Researcher: A binder at this site has to cover greasy side chains on exposed strands while also satisfying the charges and backbone groups among them. The target is the coenzyme Q-binding protein COQ10 START domain-containing protein from a Marinimicrobia bacterium.

Target sequence: MKVYEITAKQIINRPITEVFDFFSRAENLSVVTPEKLGFQILTPTPIKMDKGAIIDYTIRLMGLRVRWRSLITAYDPLYSFTDEQIKGPYSFWHHTHDFRQTNNGVEITDRVCYVAPFGLLGRITNWLWIQHDLKQIFEYRRSVINELFSTEKYKLYTSDTNHGAIA

Starting design, a three-helix minibinder: DDDDEEYAALVGEAPPGDEDAIEFYELQLPKLARKIAVLQERVARDPNDEQARDLLRRVQKAYDRALREYERLKANQ

Co-folded model of the target and the binder:
């Protein structure tokens, strides 16, 4: 069985409290997800992020809308949180978000560990398709995050403003 | 059939071959146990949380089945 891992790191020169607040709001996931995936949260918003939070959403994969349910299995404000797939397209999905204050700003580390669906064929498929798609998603996420935080547009999505305002 | 679909959605499908399947369960079982513990804590905070109670019951059922399959494979080593 093959466990795949993707790690993405990014430094944001903003207060860690504001950075963590933006990323710990599940409704903001749509802002950093490519539009072609059609990300749609089904769980009523605003979602109280805490250990045990259950988040239902859909995404479009290969033209099909797939339902995904995540559980927040760890939540340490300002430091980290973990979401794991309960039901979804992967055999296993574990995503850790780490936040660390550095001399150059807040370093965000995303570490995703996953097992592709359905055995050996899934491992071959991941080599060609899933890893490429995930890498593109994280590159898009990186680009959007850079813009939001460099221009202060992220404040449209924090507790100090009405949620749902989109820049 | 519905039970099998629910199981596959919660646990995933083990690869063919006993050694690969054992490795799969050795990865999955601790992660499922972690999810169960988190859901148990949520139910303890609010026993009337029907969503958490229902999900806990379903994940526990899937875990127990996965554990039985793992133990069967280990017994045949």
């Amino acid at each position: 069985m093959k466990v795949y891992e993707i790690t993405a790191k990014q430094i944001i020169n903003r207060p860690i409290t504001e950075v963590f607040d933006f990323f710990s709001r599940a409704e903001n996931l749509s802002v950093v997800t490519p539009e072609k995936l059609g990300f749609q949260i089904l769980t009523p918003t605003p979602i109280k992020m805490d250990k045990g939070a259950i988040i239902d959403y859909t995404i479009r994969l290969m033209g099909l809308r797939v339902r995904w349910r995540s559980l927040i299995t760890a939540y340490d404000p300002l430091y980290s949180f973990t979401d794991e797939q309960i039901k979804g397209p992967y055999s296993f999905w574990h995503h850790t978000h780490d936040f660390r204050q550095t001399n150059n700003g807040v370093e965000i580390t995303d570490r995703v560990c996953y097992v592709a669906p359905f055995g050996l064929l899934g491992r071959i498929t991941n080599w060609l398709w899933i890893q490429h798609d995930l890498k593109q998603i994280f590159e898009y996420r990186r680009s959007v995050i850079n813009e939001l935080f460099s221009t202060e547009k992220y404040k449209l999505y924090t507790s100090d403003t009405n949620h749902g305002a989109i820049a | 059939d519905d039970d099998d679909e629910e199981y596959a959605a919660l646990v995933g499908e083990a690869p063919p071959g006993d050694e690969d399947a054992i490795e799969f369960y050795e990865l999955q079982l601790p992660k499922l146990a972690r999810k169960i513990a988190v859901l148990q804590e949520r139910v303890a905070r609010d026993p009337n949380d029907e969503q958490a109670r229902d999900l806990l019951r379903r994940v526990q059922k899937a875990y127990d089945r996965a554990l039985r399959e793992y133990e069967r494979l280990k017994a045949n080593q």

Modeller: All the structures and binding outcomes here are computed predictions, not measurements.

Researcher: Each step changes the best design so far. What does Glu71Lys, in binder helix 3, do?

Modeller: Computed binding goes down sharply. Glu71 has no steady target contact, yet with lysine the binder cannot be placed reliably. The contacts don't explain this.

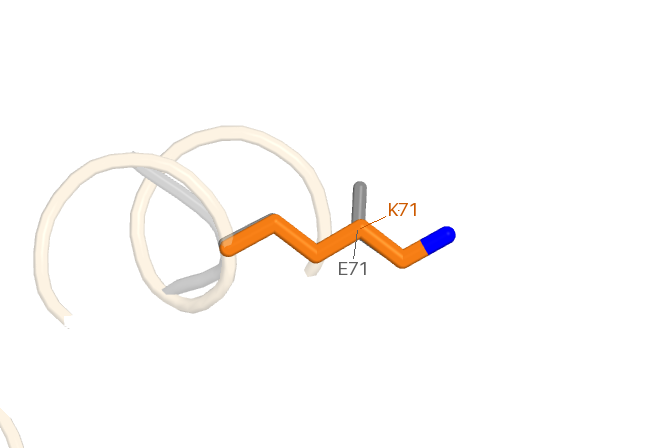
Glu71Lys overlaid on the earlier pose, old side chain gray and new orange, with no target residue (blue in close-ups) near enough to draw. Dashes in these pictures mark polar contacts in a single prediction; a bond that most other predictions lack is treated as absent in the text.

Researcher: And Gln28His, in helix 2?

Modeller: It comes out far behind in the prediction, with no dependable pose. Gln28 hydrogen-bonds to the backbone of target Ser91 and rests against target Phe92. A rigid ring probably cannot reproduce that geometry.

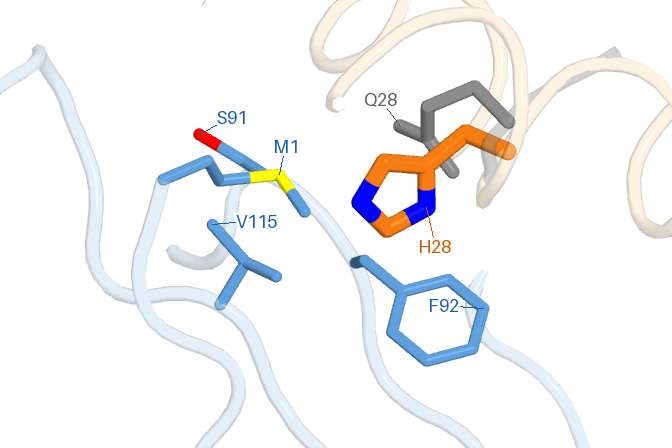
Gln28His overlaid on the earlier pose, with target Met1, Ser91, Phe92 and Val115.

Researcher: What about Glu23Ile, earlier in that helix?

Modeller: Computed binding goes down. Glu23 hydrogen-bonds to the backbone of target Met1, which isoleucine only grazes. Losing the polar group is the likely cost.

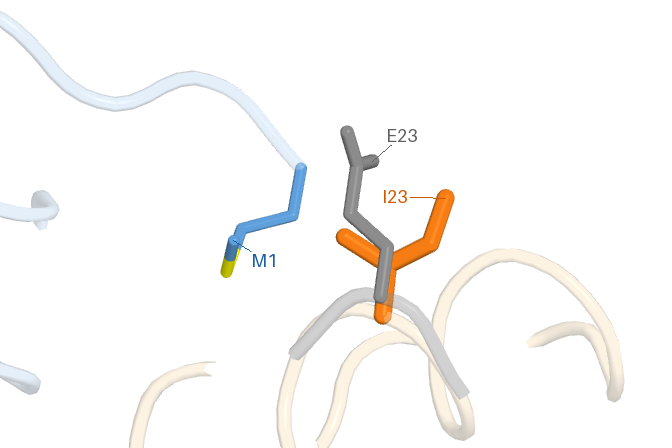
Glu23Ile beside target Met1.

Researcher: Suppose Glu13Phe, in the first loop, comes with Gln51Glu in helix 3?

Modeller: The prediction is about level, so neither is kept. Glu13 lies against target Phe118, whereas phenylalanine only brushes it and target Ser91. Glu51 retains glutamine's contact with target Ile54 but brings a like charge near target Asp56.

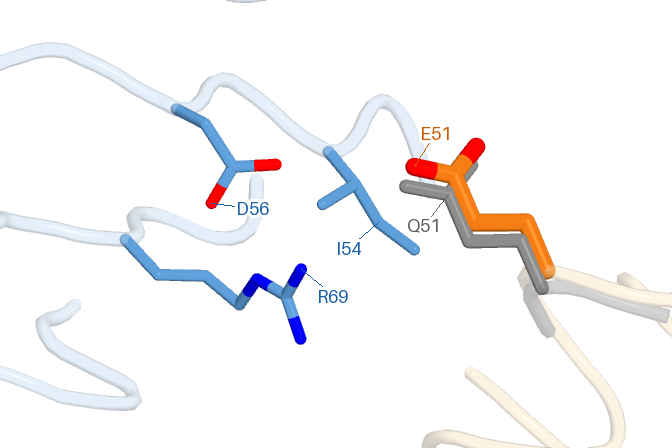
Gln51Glu with target Ile54, Asp56 and Arg69.

Researcher: How does Leu27Ile fare in helix 2?

Modeller: It comes out behind in the prediction. Leucine reaches target Met1 and Val3, isoleucine only Met1. Branching nearer the backbone may fit this greasy patch less well.

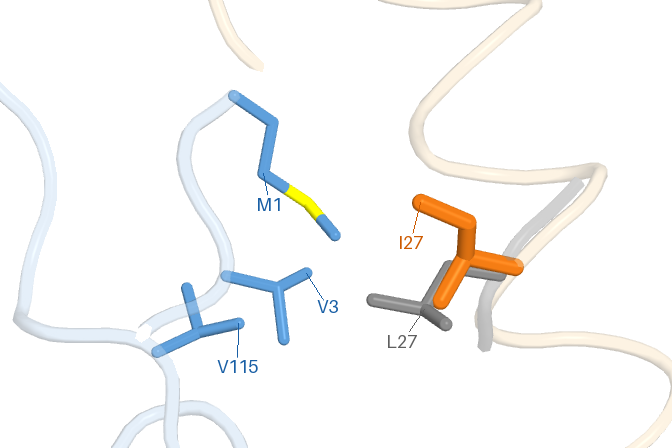
Leu27Ile with target Met1, Val3 and Val115.

Researcher: And Glu6Gln, in helix 1?

Modeller: Computed binding goes down. Glu6 just reaches target Lys87, while glutamine has no steady partner. Removing the charge plausibly forfeits an attraction that needs no close contact.

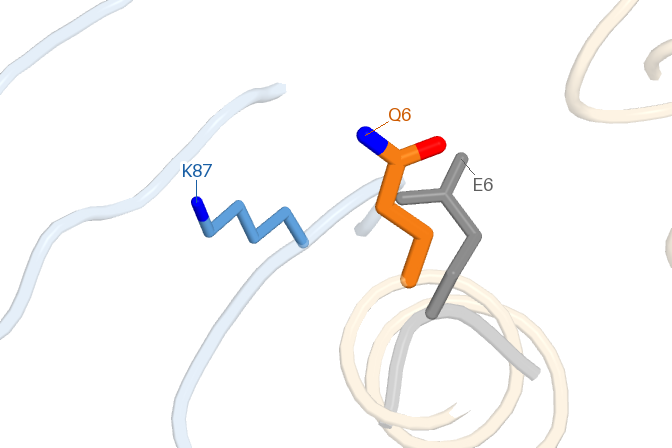
Glu6Gln near target Lys87.

Researcher: What does Glu13Trp do in the loop?

Modeller: Computed binding hardly moves, and Glu13 stays. Tryptophan loses the contact with target Phe118, suggesting that it contributes little.

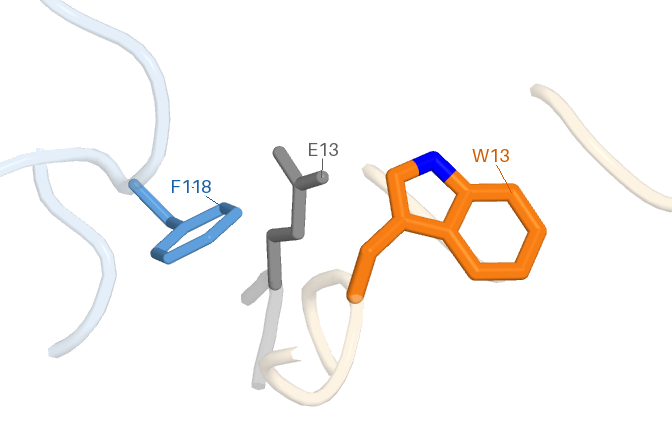
Glu13Trp near target Phe118.

Researcher: And Glu13Trp together with Glu23Tyr?

Modeller: The pair comes out behind in the prediction. Trp13 skims target Phe118, and Tyr23 skims target Met1 without the backbone hydrogen bond. Since Glu13Trp alone is neutral, position 23 is the likelier cause, consistent with Glu23Ile.

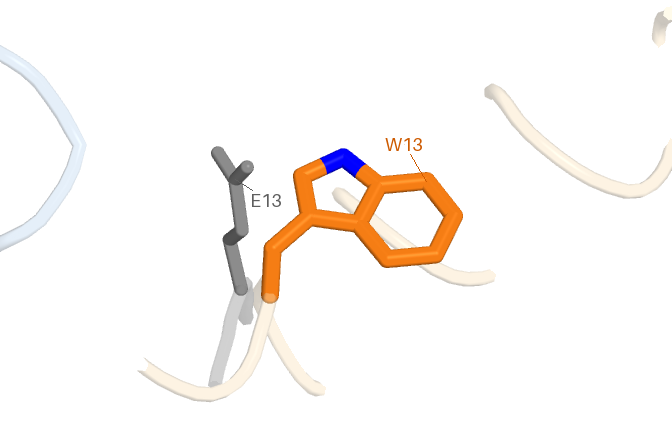
Glu13Trp with the old binder overlaid on the new pose and no target residue near enough to draw.

Researcher: What of Gly12His in the loop, with Arg34His and Glu41Tyr in helix 2?

Modeller: Computed binding goes down steeply, and the placement becomes uncertain. Beforehand, Gly12 grazes target Ser91, Arg34 hydrogen-bonds to the backbone of target Thr73, and Glu41 forms a salt bridge with target Lys51. Losing those polar links could matter, but no single change can be blamed.

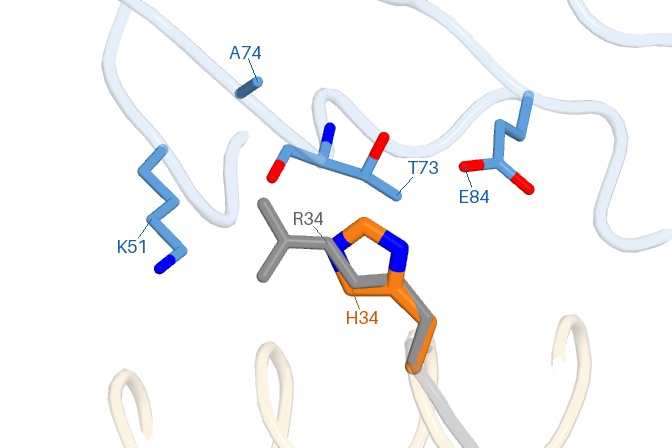
Arg34His overlaid on the earlier pose, with target Lys51, Thr73, Ala74 and Glu84.

Researcher: How about Glu13Asp?

Modeller: It comes out roughly even in the prediction and is not kept. The shorter acid scarcely reaches target Phe118, and binder Pro16 settles against that ring instead.

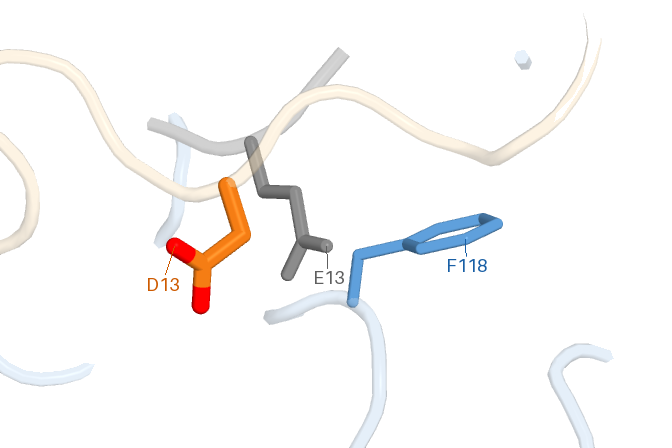
Glu13Asp beside target Phe118.

Researcher: Take Leu10Trp in helix 1, with Arg34Glu and Leu39Lys in helix 2.

Modeller: That step lands far behind in the prediction, without a reliable pose. Leu10 originally sits against target Ile86 and Lys87, and Leu39 against target Leu71. Extra bulk, a charge on that greasy surface, or an acid unable to donate Arg34's hydrogen bond could each contribute.

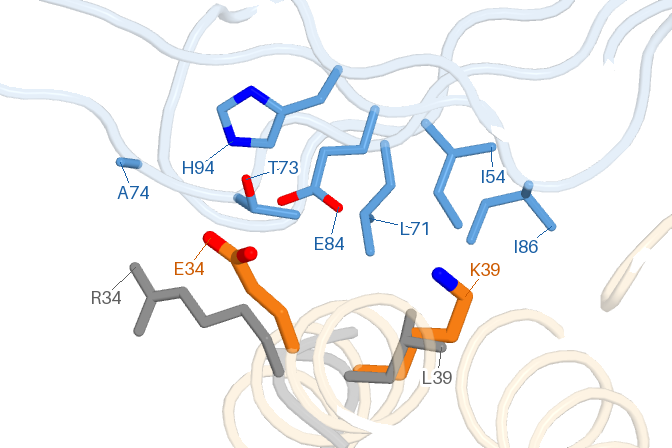
Arg34Glu and Leu39Lys overlaid on the earlier pose, with target residues including Leu71, Thr73, Glu84 and Ile86.

Researcher: What happens with Gln28Met and Glu41Leu?

Modeller: Computed binding goes down, and the binder sits differently. Met28 has no steady contact, and Leu41 meets target Thr96. Neither can make the old polar links to target Ser91 and Lys51, which may help set the orientation.

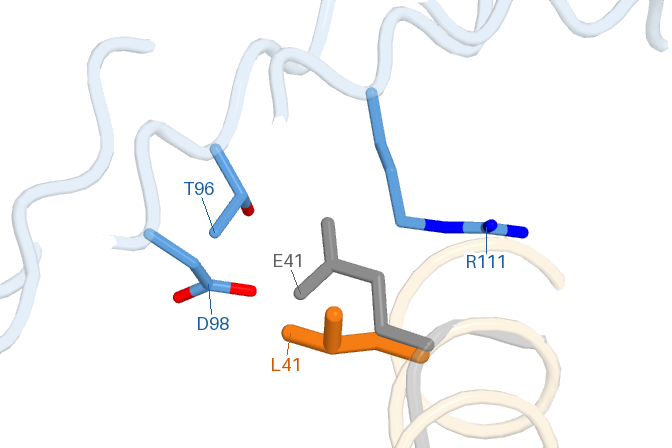
Glu41Leu with the old binder overlaid on the new pose, near target Thr96, Asp98 and Arg111.

Researcher: And Ala9Glu in helix 1, Pro16Asp in the loop and Lys31Arg in helix 2?

Modeller: They come out ahead in the prediction, and all three carry forward. Ala9 only brushes target residues 85 to 88, while Glu9 lies along target Lys87 and forms a salt bridge with it. Asp16 grazes target Phe118, where proline had no steady contact, and Arg31 keeps lysine's contact with target Phe92. The charge pair is a plausible reason, though it is not isolated.

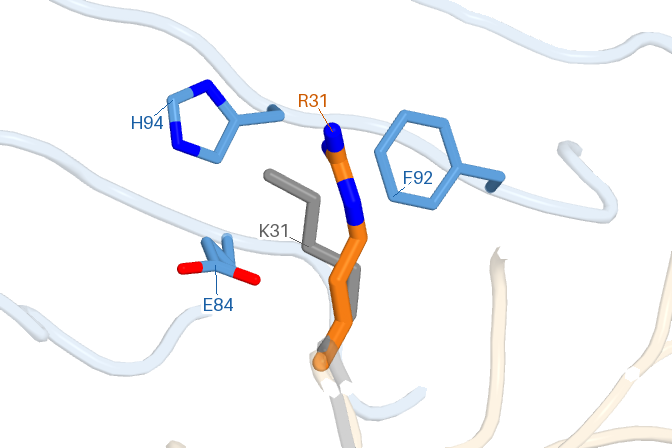
Lys31Arg with target Glu84, Phe92 and His94.

Researcher: From there, what about Arg31Val and Arg42His in helix 2, with Gln51Met?

Modeller: Computed binding goes down a long way. Val31 still meets target Phe92, and Met51 touches target Arg69 as well as Ile54. However, Arg42 lies against target Gly52 and Ile54 and hydrogen-bonds to the glycine's backbone, whereas histidine merely grazes that glycine. Shorter reach at 31 or 42 may be responsible.

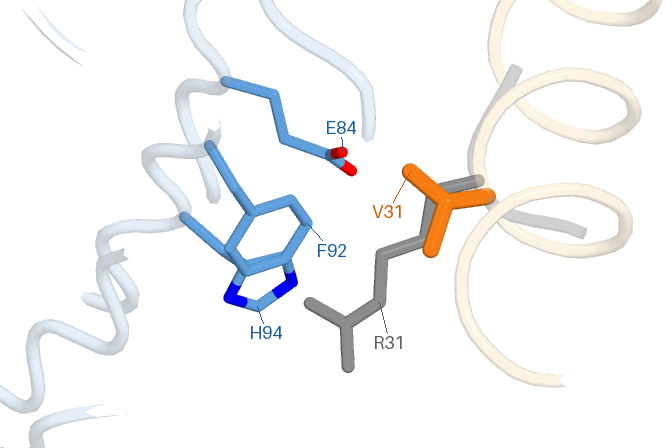
Arg31Val with target Glu84, Phe92 and His94.

Researcher: And Leu10Phe, Leu27Lys and Arg34Gln?

Modeller: They come out far behind in the prediction, with no trustworthy placement. In the best design so far, Leu10 covers target Ile86, Leu27 covers target Met1, and Arg34 now forms a salt bridge with target Glu84. Enlarging the first, charging the second or neutralizing the third might each disturb the fit.

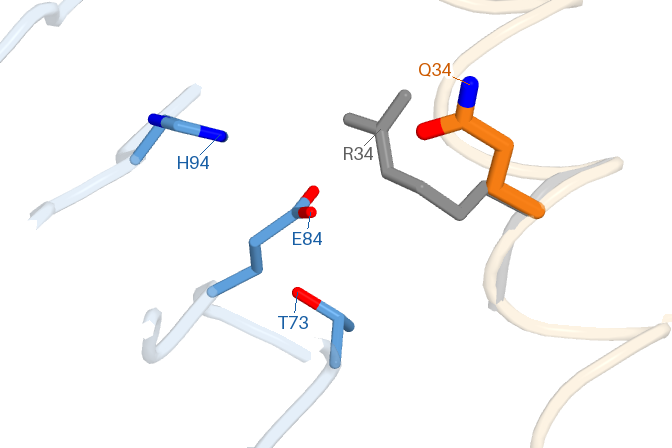
Arg34Gln overlaid on the earlier pose, with target Thr73, Glu84 and His94.

Researcher: What does Glu69Leu do in helix 3?

Modeller: Computed binding goes up, and the change is kept. Neither side chain steadily touches the target, although binder Asp20 gains a hydrogen bond to the backbone of target Met1. The effect seems indirect, and local contacts don't explain it.

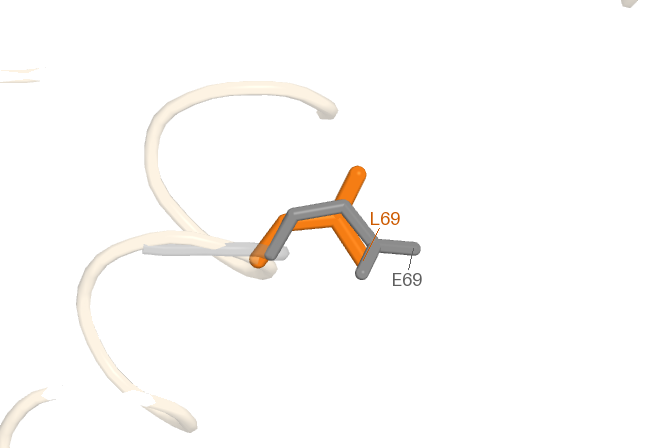
Glu69Leu, with no target residue near enough to draw.

Researcher: How about Ala14Ser in the loop with Lys35Val in helix 2?

Modeller: The pair comes out ahead in the prediction, and both stay. Position 14 has no steady contact either way. Lys35 touches target Leu71, Glu84 and Ile86 and hydrogen-bonds to the backbone of target Gln85. Valine keeps only the Leu71 contact, and binder Arg31 takes over that bond. Meanwhile, binder Asp20 loses its hydrogen bond and binder Arg42 leaves target Ile54. A compact hydrophobe may suit the target's leucine, but serine's share is unknown.

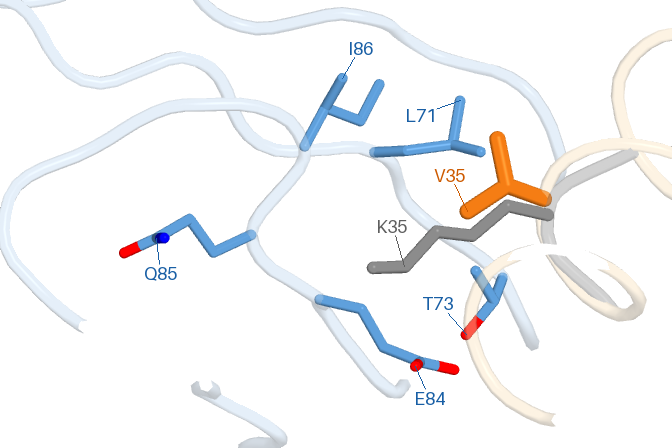
Lys35Val with target Leu71, Thr73, Glu84, Gln85 and Ile86.

Researcher: And Glu9Tyr and Arg34Asn, with Leu55Met in helix 3?

Modeller: Computed binding goes down. Tyr9 spreads over target Lys87, Gly88 and Phe118, Asn34 only skims target Thr73 and Glu84, and both positions lose their salt bridges. Met55 adds target Arg69 to leucine's partners, Ile54 and Ile86. Binder Glu6 now pairs with target Lys87, and binder Glu13 bonds to the backbone of target Gly119, but these gains apparently don't compensate.

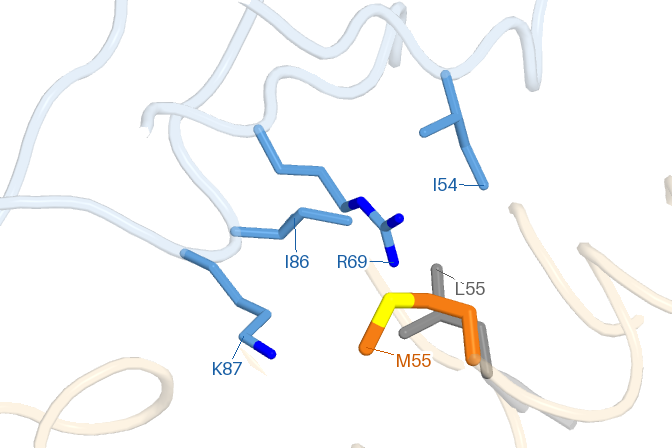
Leu55Met with target Ile54, Arg69, Ile86 and Lys87.

Researcher: Which design is best overall?

Modeller: The one carrying Ala9Glu, Ala14Ser, Pro16Asp, Lys31Arg, Lys35Val and Glu69Leu. It comes out far ahead of the start in the prediction, with a confidently modelled interface.

Final sequence: DDDDEEYAELVGESPDGDEDAIEFYELQLPRLARVIAVLQERVARDPNDEQARDLLRRVQKAYDRALRLYERLKANQ

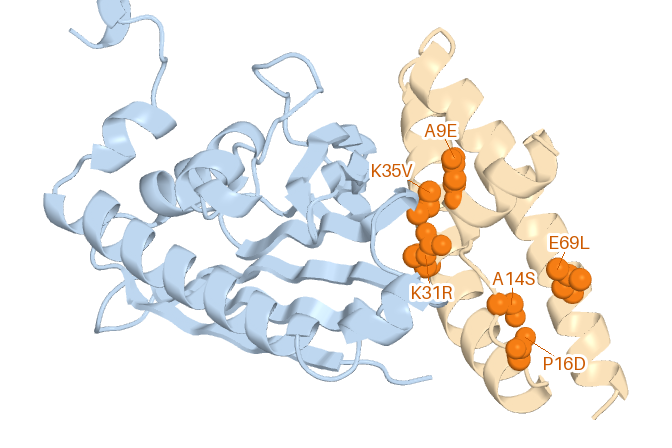
The whole final complex, target pale blue and binder pale orange, with side chains that differ from the start as orange spheres.

Researcher: So what does this target want from a binder?

Modeller: The predictions favor an interface carried mainly by helix 2, with hydrophobic side chains on the greasy patches. Binder Phe24 and Leu27 cover target Met1, binder Val35, Val38 and Leu39 gather around target Leu71, and binder Leu55 reaches from helix 3 to target Ile54 and Ile86.

Around those, they favor complementary charges: binder Glu9, Arg34 and Glu41 opposite target Lys87, Glu84 and Lys51, respectively. Long hydrogen-bond donors, binder Gln28, Arg31, Arg42 and Arg45, engage the target's backbone. Binder position 13 tolerates both aromatic and acidic side chains.

They disfavor the binder changes Glu6Gln, Glu23Ile, Leu27Ile, Gln28His and Glu71Lys. Less certainly, since the evidence comes from combined changes, they also argue against putting charges on the greasy patches or trading the long polar side chains for shorter or greasier ones.